# Side-chain requirements of a nanobody against a MADF domain-containing protein

The target was a MADF domain-containing protein from *Trachymyrmex cornetzi*.

Target sequence: MEKEEEFDYSNTYDASPDDLELIKLVRSNPGLWNNSLKIYNKIEEKNLVWSMIGQNLSTPLSGLDAQKKFSNLRSTFGRLYKKVVQSQPKSGSAGNHPVYIPSWPLYNELLFLKDAIKPRK

Starting nanobody, numbered sequentially along the chain: EVQLVESGGGLVQAGESLRLSCAASGSIGSRYIMGWYRQPPGKQREGVAAITSRGSTDYAESVKGRFAISKANAKNTVYLQMNSLRPEDTAVYYCKVQTSVRSYWGQGTQVTVSS

Structure prediction before any mutation:
């Protein structure tokens, strides 16, 4: 029983060089996405990091705009990641359903959000 | 340009203590967050402790009561006192300095805690 891959041809997602640059800066700043230190939940500390990120983009953004832009990328990743998880075979299920493979070029660049987010355990 | 010099790692037995230090060369300004992250074998880097330029501190839940972060303002140096070490504390420990201009990471220092 082979699984067929499912491509998401219904969605056209942006993959600009600016978006990749933003993702790399956020990834190198774990305080924004790794929950082990709560000091980054305080507005002053959060704003320090987002303002630094915004000004270090090749096309500079305010900290607020950088945060908003990343929030949109994270939301898109979350929707695609949910589809990936839901497409995985379950115990006892027939193996003919396709595994979903996102077509979005930035998907793999955002995988740190799934692995680095500290679940309640 | 800022460089971070880390020191104080090593091999110790469970229950012993180590003190890590991280000195920042160059100007870090008046607004910053200094701290320590660690990467255990086969795991992602996780936050350990942080201290702000104003002196506010925070700790990962797994190290509260055992680890203490402090700074020496005149030397731009942050310290991590690690007491009651456990094998689970084994990791590469990285100094991080966050300024308004850039993030800086140290090269990492190995801490190994044997049972």
């Amino acid at each position: 029983m082979e699984k067929e891959e499912e491509f998401d041809y219904s969605n056209t997602y942006d993959a600009s060089p600016d978006d990749l640059e933003l993702i790399k800066l956020v990834r190198s700043n774990p305080g924004l996405w790794n929950n082990s230190l709560k000091i980054y939940n305080k507005i002053e500390e959060k704003n320090l990091v987002w303002s630094m990120i915004g000004q270090n983009l090749s096309t500079p953004l305010s900290g607020l705009d950088a945060q908003k832009k990343f929030s949109n990328l994270r939301s898109t990743f979350g929707r695609l990641y949910k589809k990936v998880v839901q497409s995985q075979p379950k115990s006892g299920s027939a193996g003919n359903h396709p595994v979903y493979i996102p077509s979005w070029p930035l998907y793999n660049e955002l995988l740190f959000l799934k692995d680095a987010i500290k679940p309640r355990k | 340009e800022v460089q971070l010099v880390e020191s104080g790692g090593g091999l110790v037995q469970a229950g012993e203590s180590l003190r890590l230090s991280c000195a920042a060369s160059g100007s870090i300004g008046s607004r910053y967050i200094m701290g320590w992250y660690r990467q255990p074998p086969g795991k992602q880097r996780e936050g350990v402790a942080a201290i702000t330029s104003r002196g506010s501190t925070d700790y990962a839940e797994s190290v509260k009561g055992r680890f203490a972060i402090s700074k020496a303002n005149a030397k731009n140096t942050v310290y991590l006192q690690m007491n009651s070490l456990r094998p689970e504390d084994t990791a590469v420990y990285y100094c991080k300095v966050q300024t308004s201009v850039r993030s800086y990471w140290g090269q990492g220092t190995q801490v190994t805690v044997s049972s």

All structures and all gains or losses in binding were computed, and none was checked by experiment.

## CDR1 and CDR2 against target residues 38 to 48

In round 1, the replacement R31->K in the binder's CDR1 made for a far worse predicted binder. The arginine had formed a salt bridge with target E45, hydrogen-bonded to the backbone of target E44 and rested against target L48, whereas lysine only grazed E44 and L48. Since the charge was conserved, the loss probably reflected arginine's longer reach and broad, hydrogen-bonding guanidinium group. The starting design remained the incumbent, the best design so far and the basis of the next replacement.

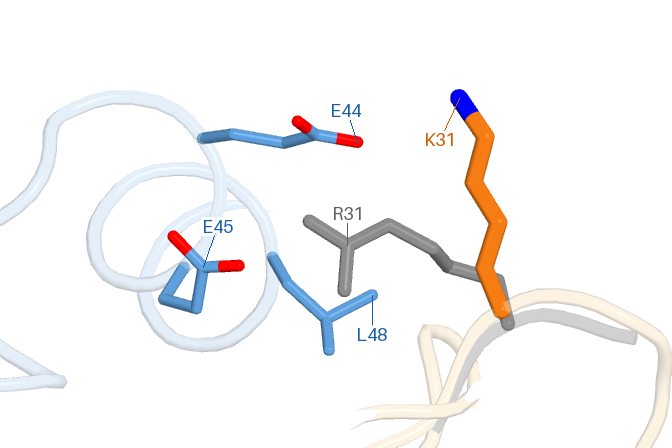
R31->K beside target E44, E45 and L48, with the old side chain in gray, the new one in orange and target residues in blue. Each close-up shows one of several predicted models, with close polar atoms joined by dashes; only those that persist from model to model count as bonds in the text.

With R54->T in CDR2, the binder of round 2 was expected to grip the target more loosely than the incumbent. The salt bridge to target E44 disappeared, and threonine found no lasting contact. Binder R31 also lost its salt bridge to target E45, and new packing of binder T52 against E45 apparently did not compensate.

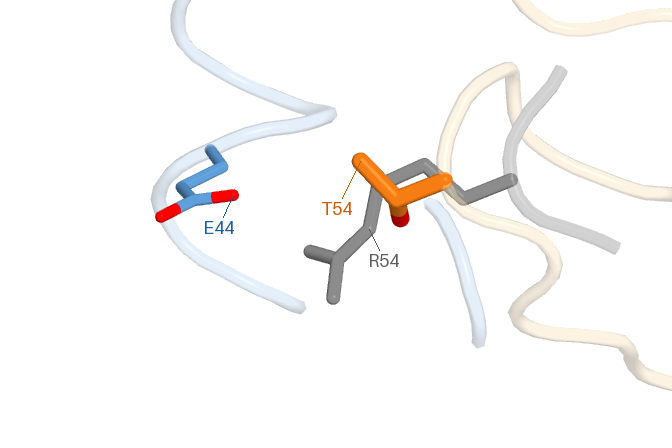
R54->T beside target E44.

Round 3 tested I33->H in CDR1, which was predicted to make the nanobody bind far worse. Isoleucine had nestled against target Y40, E45 and L48, but the variant could not be placed reliably on the target. A flat, polar ring may be a poor substitute for an aliphatic side chain fitted between tyrosine and leucine.

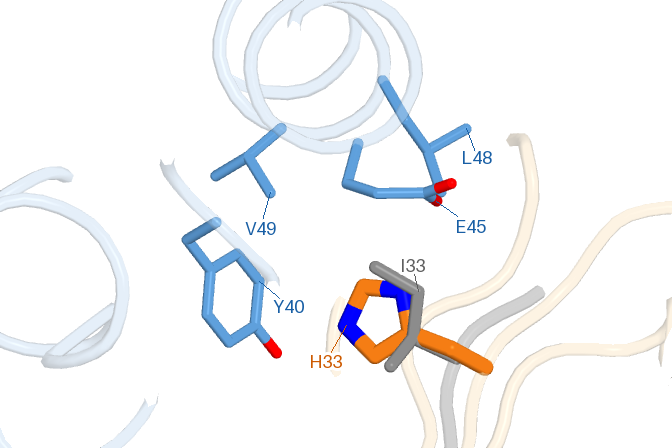
I33->H superimposed on the incumbent's pose, with target Y40, E45, L48 and V49.

In round 4, D58->M in CDR2 gave a much poorer binder in the prediction. Aspartate had lain against target K38 and I39 and hydrogen-bonded to their backbone. No dependable pose emerged for the variant, plausibly because methionine cannot engage backbone amides as a carboxylate does.

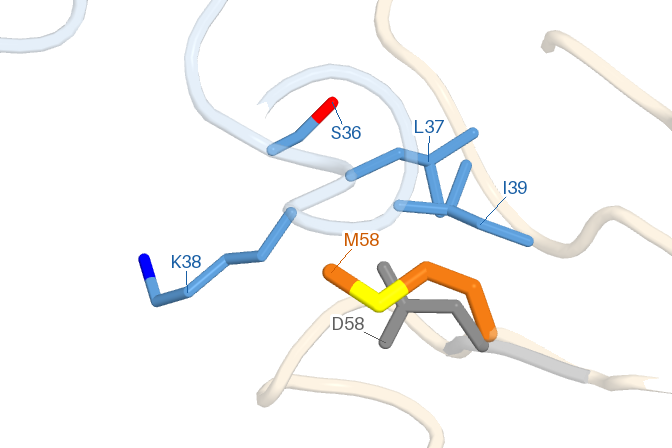
D58->M overlaid on the incumbent's pose, with target S36, L37, K38 and I39.

## Packing in all three loops and the contact at target N29

Once T99->S was made in CDR3 in round 5, the modelled grip was about as tight as the incumbent's. Both side chains merely brushed target L48 and M52, suggesting that the threonine methyl group contributed little. Binder T52 gained packing against target E45, but the replacement was not carried forward.

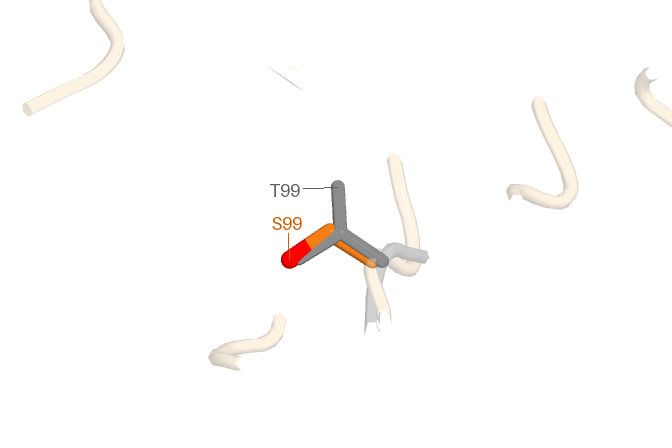
T99->S, with no target residue near enough to be drawn.

In round 6, I33->V was computed to weaken binding greatly. Valine is only one carbon smaller than the isoleucine that had touched target Y40, E45 and L48, yet the variant had no trustworthy placement. Hydrophobicity alone therefore seemed insufficient at a site that probably demanded a close match in shape.

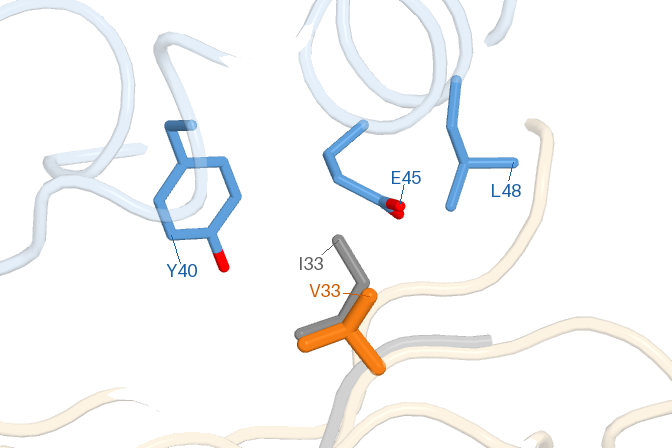
I33->V laid onto the incumbent's pose, with target Y40, E45 and L48.

Round 7 introduced T52->P in CDR2 and produced a worse predicted binder. Proline leaned on target I39 as threonine had, and the differences appeared in the framework: binder Q44 gained a hydrogen bond to target D115, while binder Y37 lost its bond to the backbone of target G31. The rigid ring may have shifted how the whole nanobody sat.

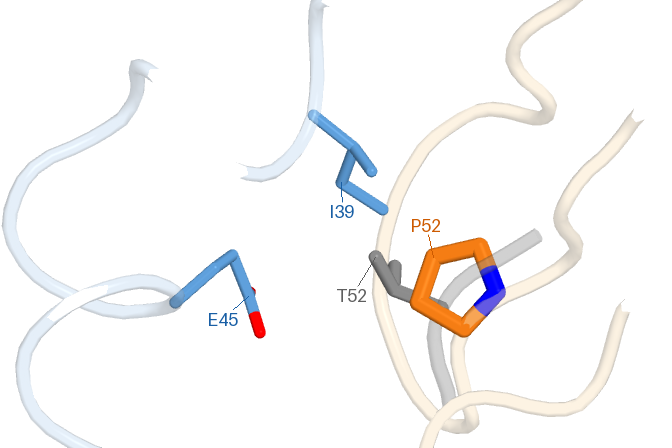
T52->P beside target I39 and E45.

With T99->Y in round 8, the binder was expected to hold the target far more loosely than the incumbent did. Threonine had only skimmed target L48 and M52, and the tyrosine variant yielded no reliable complex. Such light contacts did not explain the loss, although a large ring might have disturbed the conformation of CDR3.

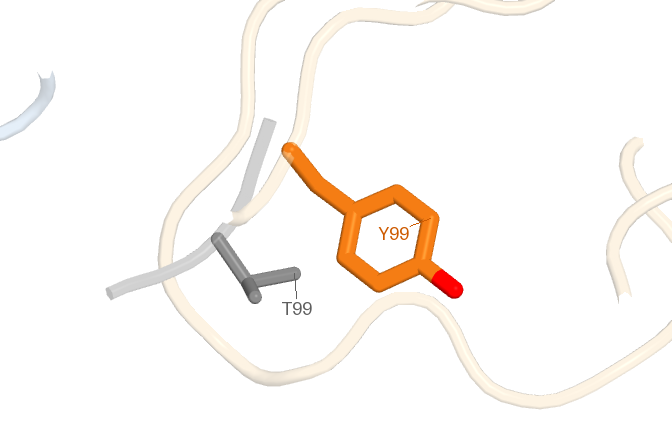
T99->Y, with no target residue within drawing distance.

In round 9, S103->M in CDR3 made predicted binding far worse. Serine had hydrogen-bonded to target N29, and the variant's position on the target was left uncertain. Methionine both removed the hydroxyl and added bulk, and either could have been responsible.

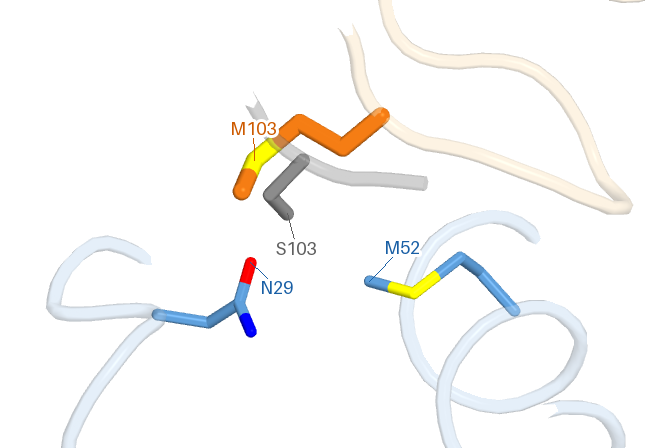
S103->M beside target N29 and M52.

Round 10 placed Q98->F in CDR3, making for a far weaker binder in the model. Glutamine had packed against target L48 and V49, neighbours that might seem to invite a hydrophobic residue. The variant nevertheless lacked a credible pose, perhaps because the ring was too wide or because the site needed a polar tip.

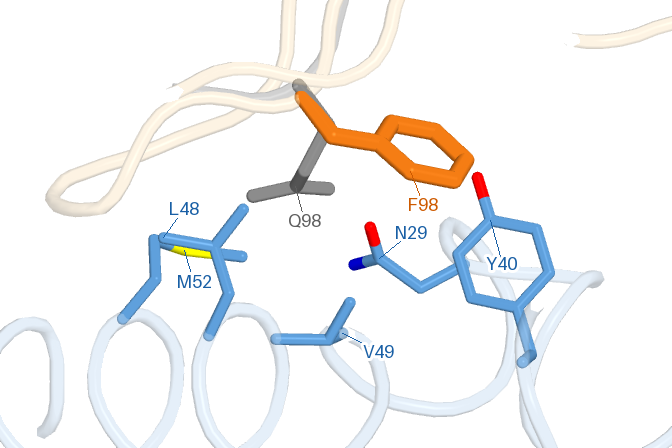
Q98->F superimposed on the incumbent's pose, with target N29, Y40, L48, V49 and M52.

After T99->I in round 11, the computed grip was much looser than the incumbent's. Threonine's glancing contact with target L48 and M52 gave way to a complex that could not be modelled with confidence. Together with the serine and tyrosine results, this suggested that position 99 needed a small, polar residue, possibly to preserve the loop's shape.

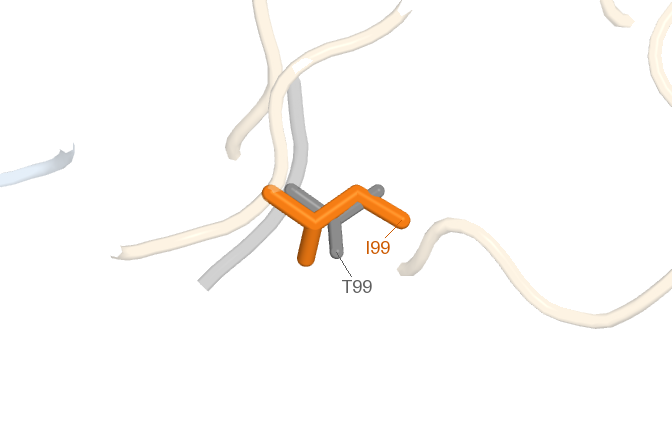
I99 from T99->I overlaid on the incumbent's pose, with no target residue close enough to show.

In round 12, Q98->A was predicted to impair binding severely, and no convincing pose was found. Alanine presumably could not reach target L48 and V49 as glutamine had. Since both truncation and an aromatic ring had fared badly, the site seemed to require something near glutamine's length and shape. The starting design was still the incumbent.

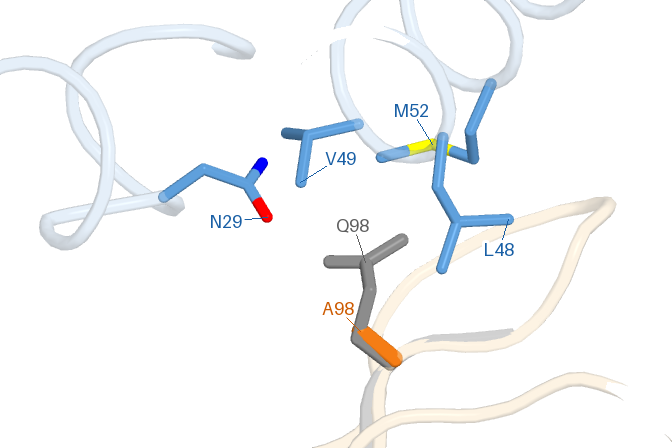
Q98->A laid onto the incumbent's pose, with target N29, L48, V49 and M52.

## Polar groups around target N29 and residues 37 to 40

In round 13, K96->Q in CDR3 made for a better predicted binder, which became the incumbent. Lysine had hydrogen-bonded to target N29, whereas glutamine only lightly touched target S28, N29 and Y40, so the contacts did not account for the gain. One possibility is that a neutral amide avoided the cost of partly burying a charge that had no salt bridge to the target.

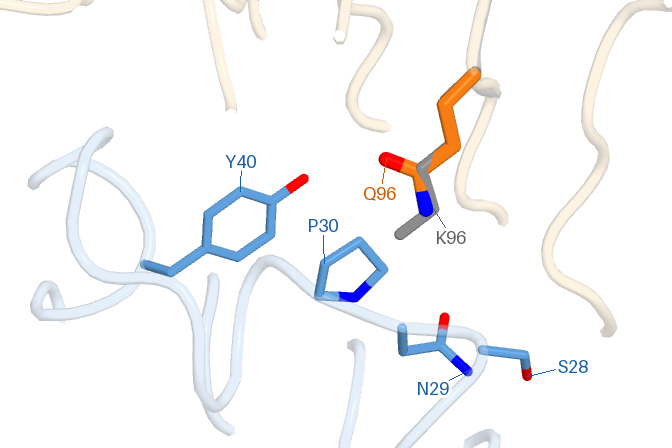
K96->Q beside target S28, N29, P30 and Y40.

Once D58->G was made in round 14, the binder was expected to grip far more loosely than the new incumbent. In that design, aspartate lay along target L37, K38 and I39 and retained its hydrogen bonds to the K38 and I39 backbone. The glycine variant, like the methionine one, could not be positioned reliably, which pointed to the carboxylate as the likely requirement.

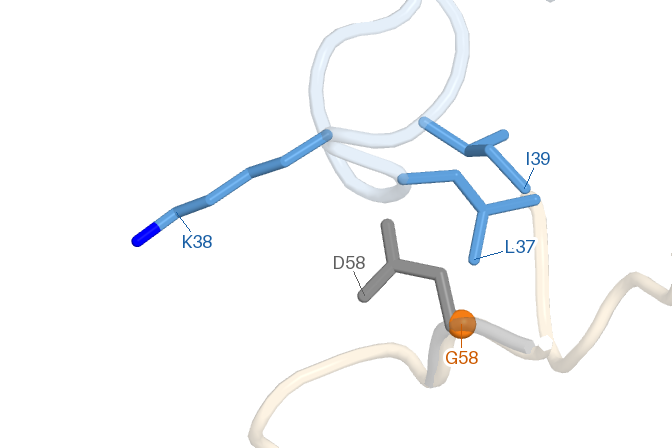
D58->G superimposed on the incumbent's pose, with target L37, K38 and I39.

Round 15 tested Q98->E, which was computed to improve binding and joined K96->Q in the incumbent. Glutamine had by then been packing only against target V49. Glutamate kept that contact and added both packing and a hydrogen bond with target Y40, while binder Q96 gained a hydrogen bond to target N29. Glutamate has almost the shape of glutamine, so it probably preserved the fit while offering the tyrosine hydroxyl a stronger acceptor.

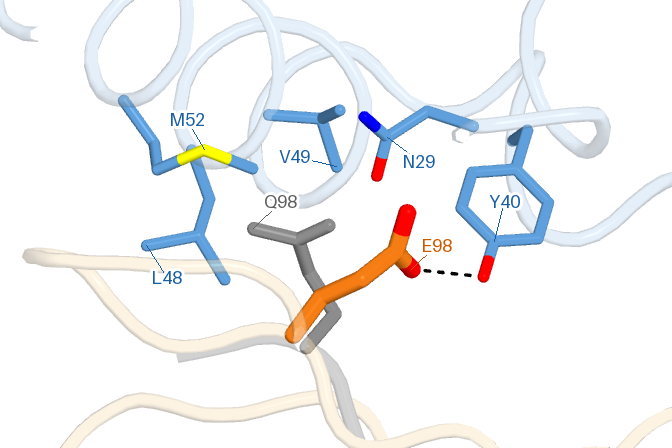
Q98->E beside target N29, Y40, L48, V49 and M52.

## Side-chain shape near target Y40 and M52

In round 16, I33->L yielded a worse predicted binder and was not kept. Leucine stayed against target Y40 but lost isoleucine's contacts with target E45 and L48. As the two residues are isomers, the position of the branch appeared to matter, consistent with the close fit inferred from histidine and valine.

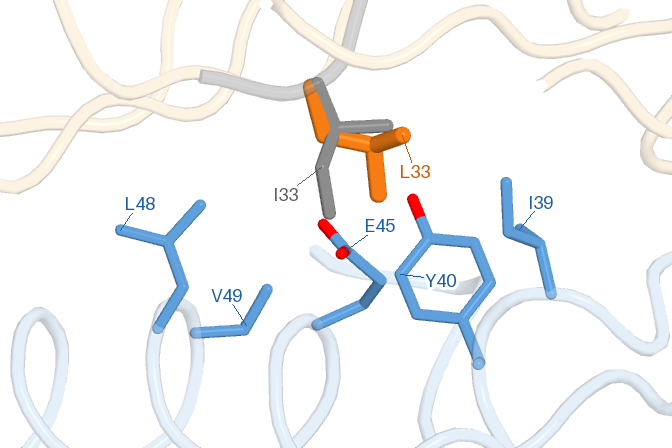
I33->L beside target I39, Y40, E45, L48 and V49.

With S103->P in round 17, the modelled hold was looser than that of the incumbent, which was retained. Proline packed against target N29 and M52, but the hydrogen bonds to N29 from binder S103 and Q96 were lost. As with methionine, a nonpolar side chain seemed unable to stand in for the small hydroxyl.

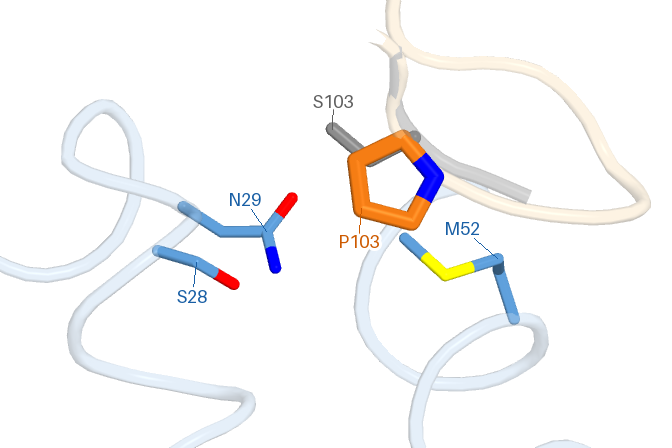
S103->P beside target S28, N29 and M52.

## The interface as a whole

The best design overall carried K96->Q + Q98->E. It was predicted to bind far better than the starting nanobody, and its interface was modelled with confidence.

Final sequence: EVQLVESGGGLVQAGESLRLSCAASGSIGSRYIMGWYRQPPGKQREGVAAITSRGSTDYAESVKGRFAISKANAKNTVYLQMNSLRPEDTAVYYCQVETSVRSYWGQGTQVTVSS

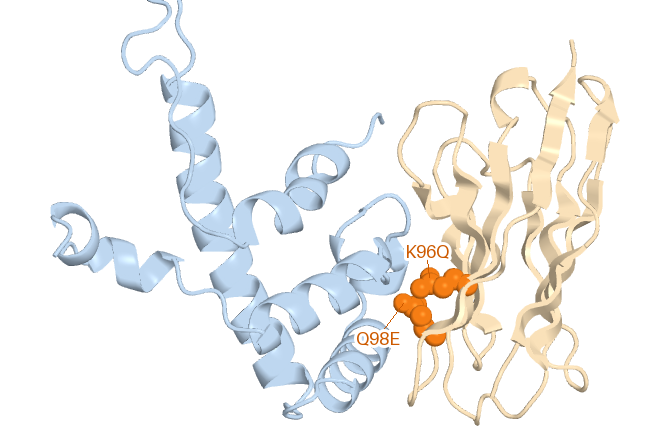
The whole final complex, with the target in pale blue, the binder in pale orange and the side chains of K96->Q + Q98->E as orange spheres.

In the binder's CDR3, the predictions favored a polar network: neutral Q96 and small S103 hydrogen-bonding to target N29, and E98 engaging target Y40 and V49. Glutamate was tested only after K96 had been replaced, so its benefit may depend on that context. In the other loops, they favored binder I33 against target Y40, E45 and L48, binder D58 on the backbone of target K38 and I39, and binder T52 against target I39. Arginine was preferred at binder positions 31 and 54, near the target's acidic E44 and E45. Their initial salt bridges were absent from the final model, however, in which R31 kept its backbone hydrogen bond and packing.

Other contacts were present in both the starting and final designs but were never tested by replacement. Binder framework residues Y37 and W105 packed against target P30 and bonded to the nearby backbone, while binder R45, G47, S100 and V101 made backbone hydrogen bonds to target N34, S36, Q55 and N56, respectively.

The predictions disfavored removing the binder's carboxylate at 58, placing proline at 52 or 103 or methionine at 103, enlarging position 99, and making 98 either tiny or aromatic. Even lysine at 31 and valine or leucine at 33 reduced predicted binding, so chemical similarity was no guarantee of fit against this target.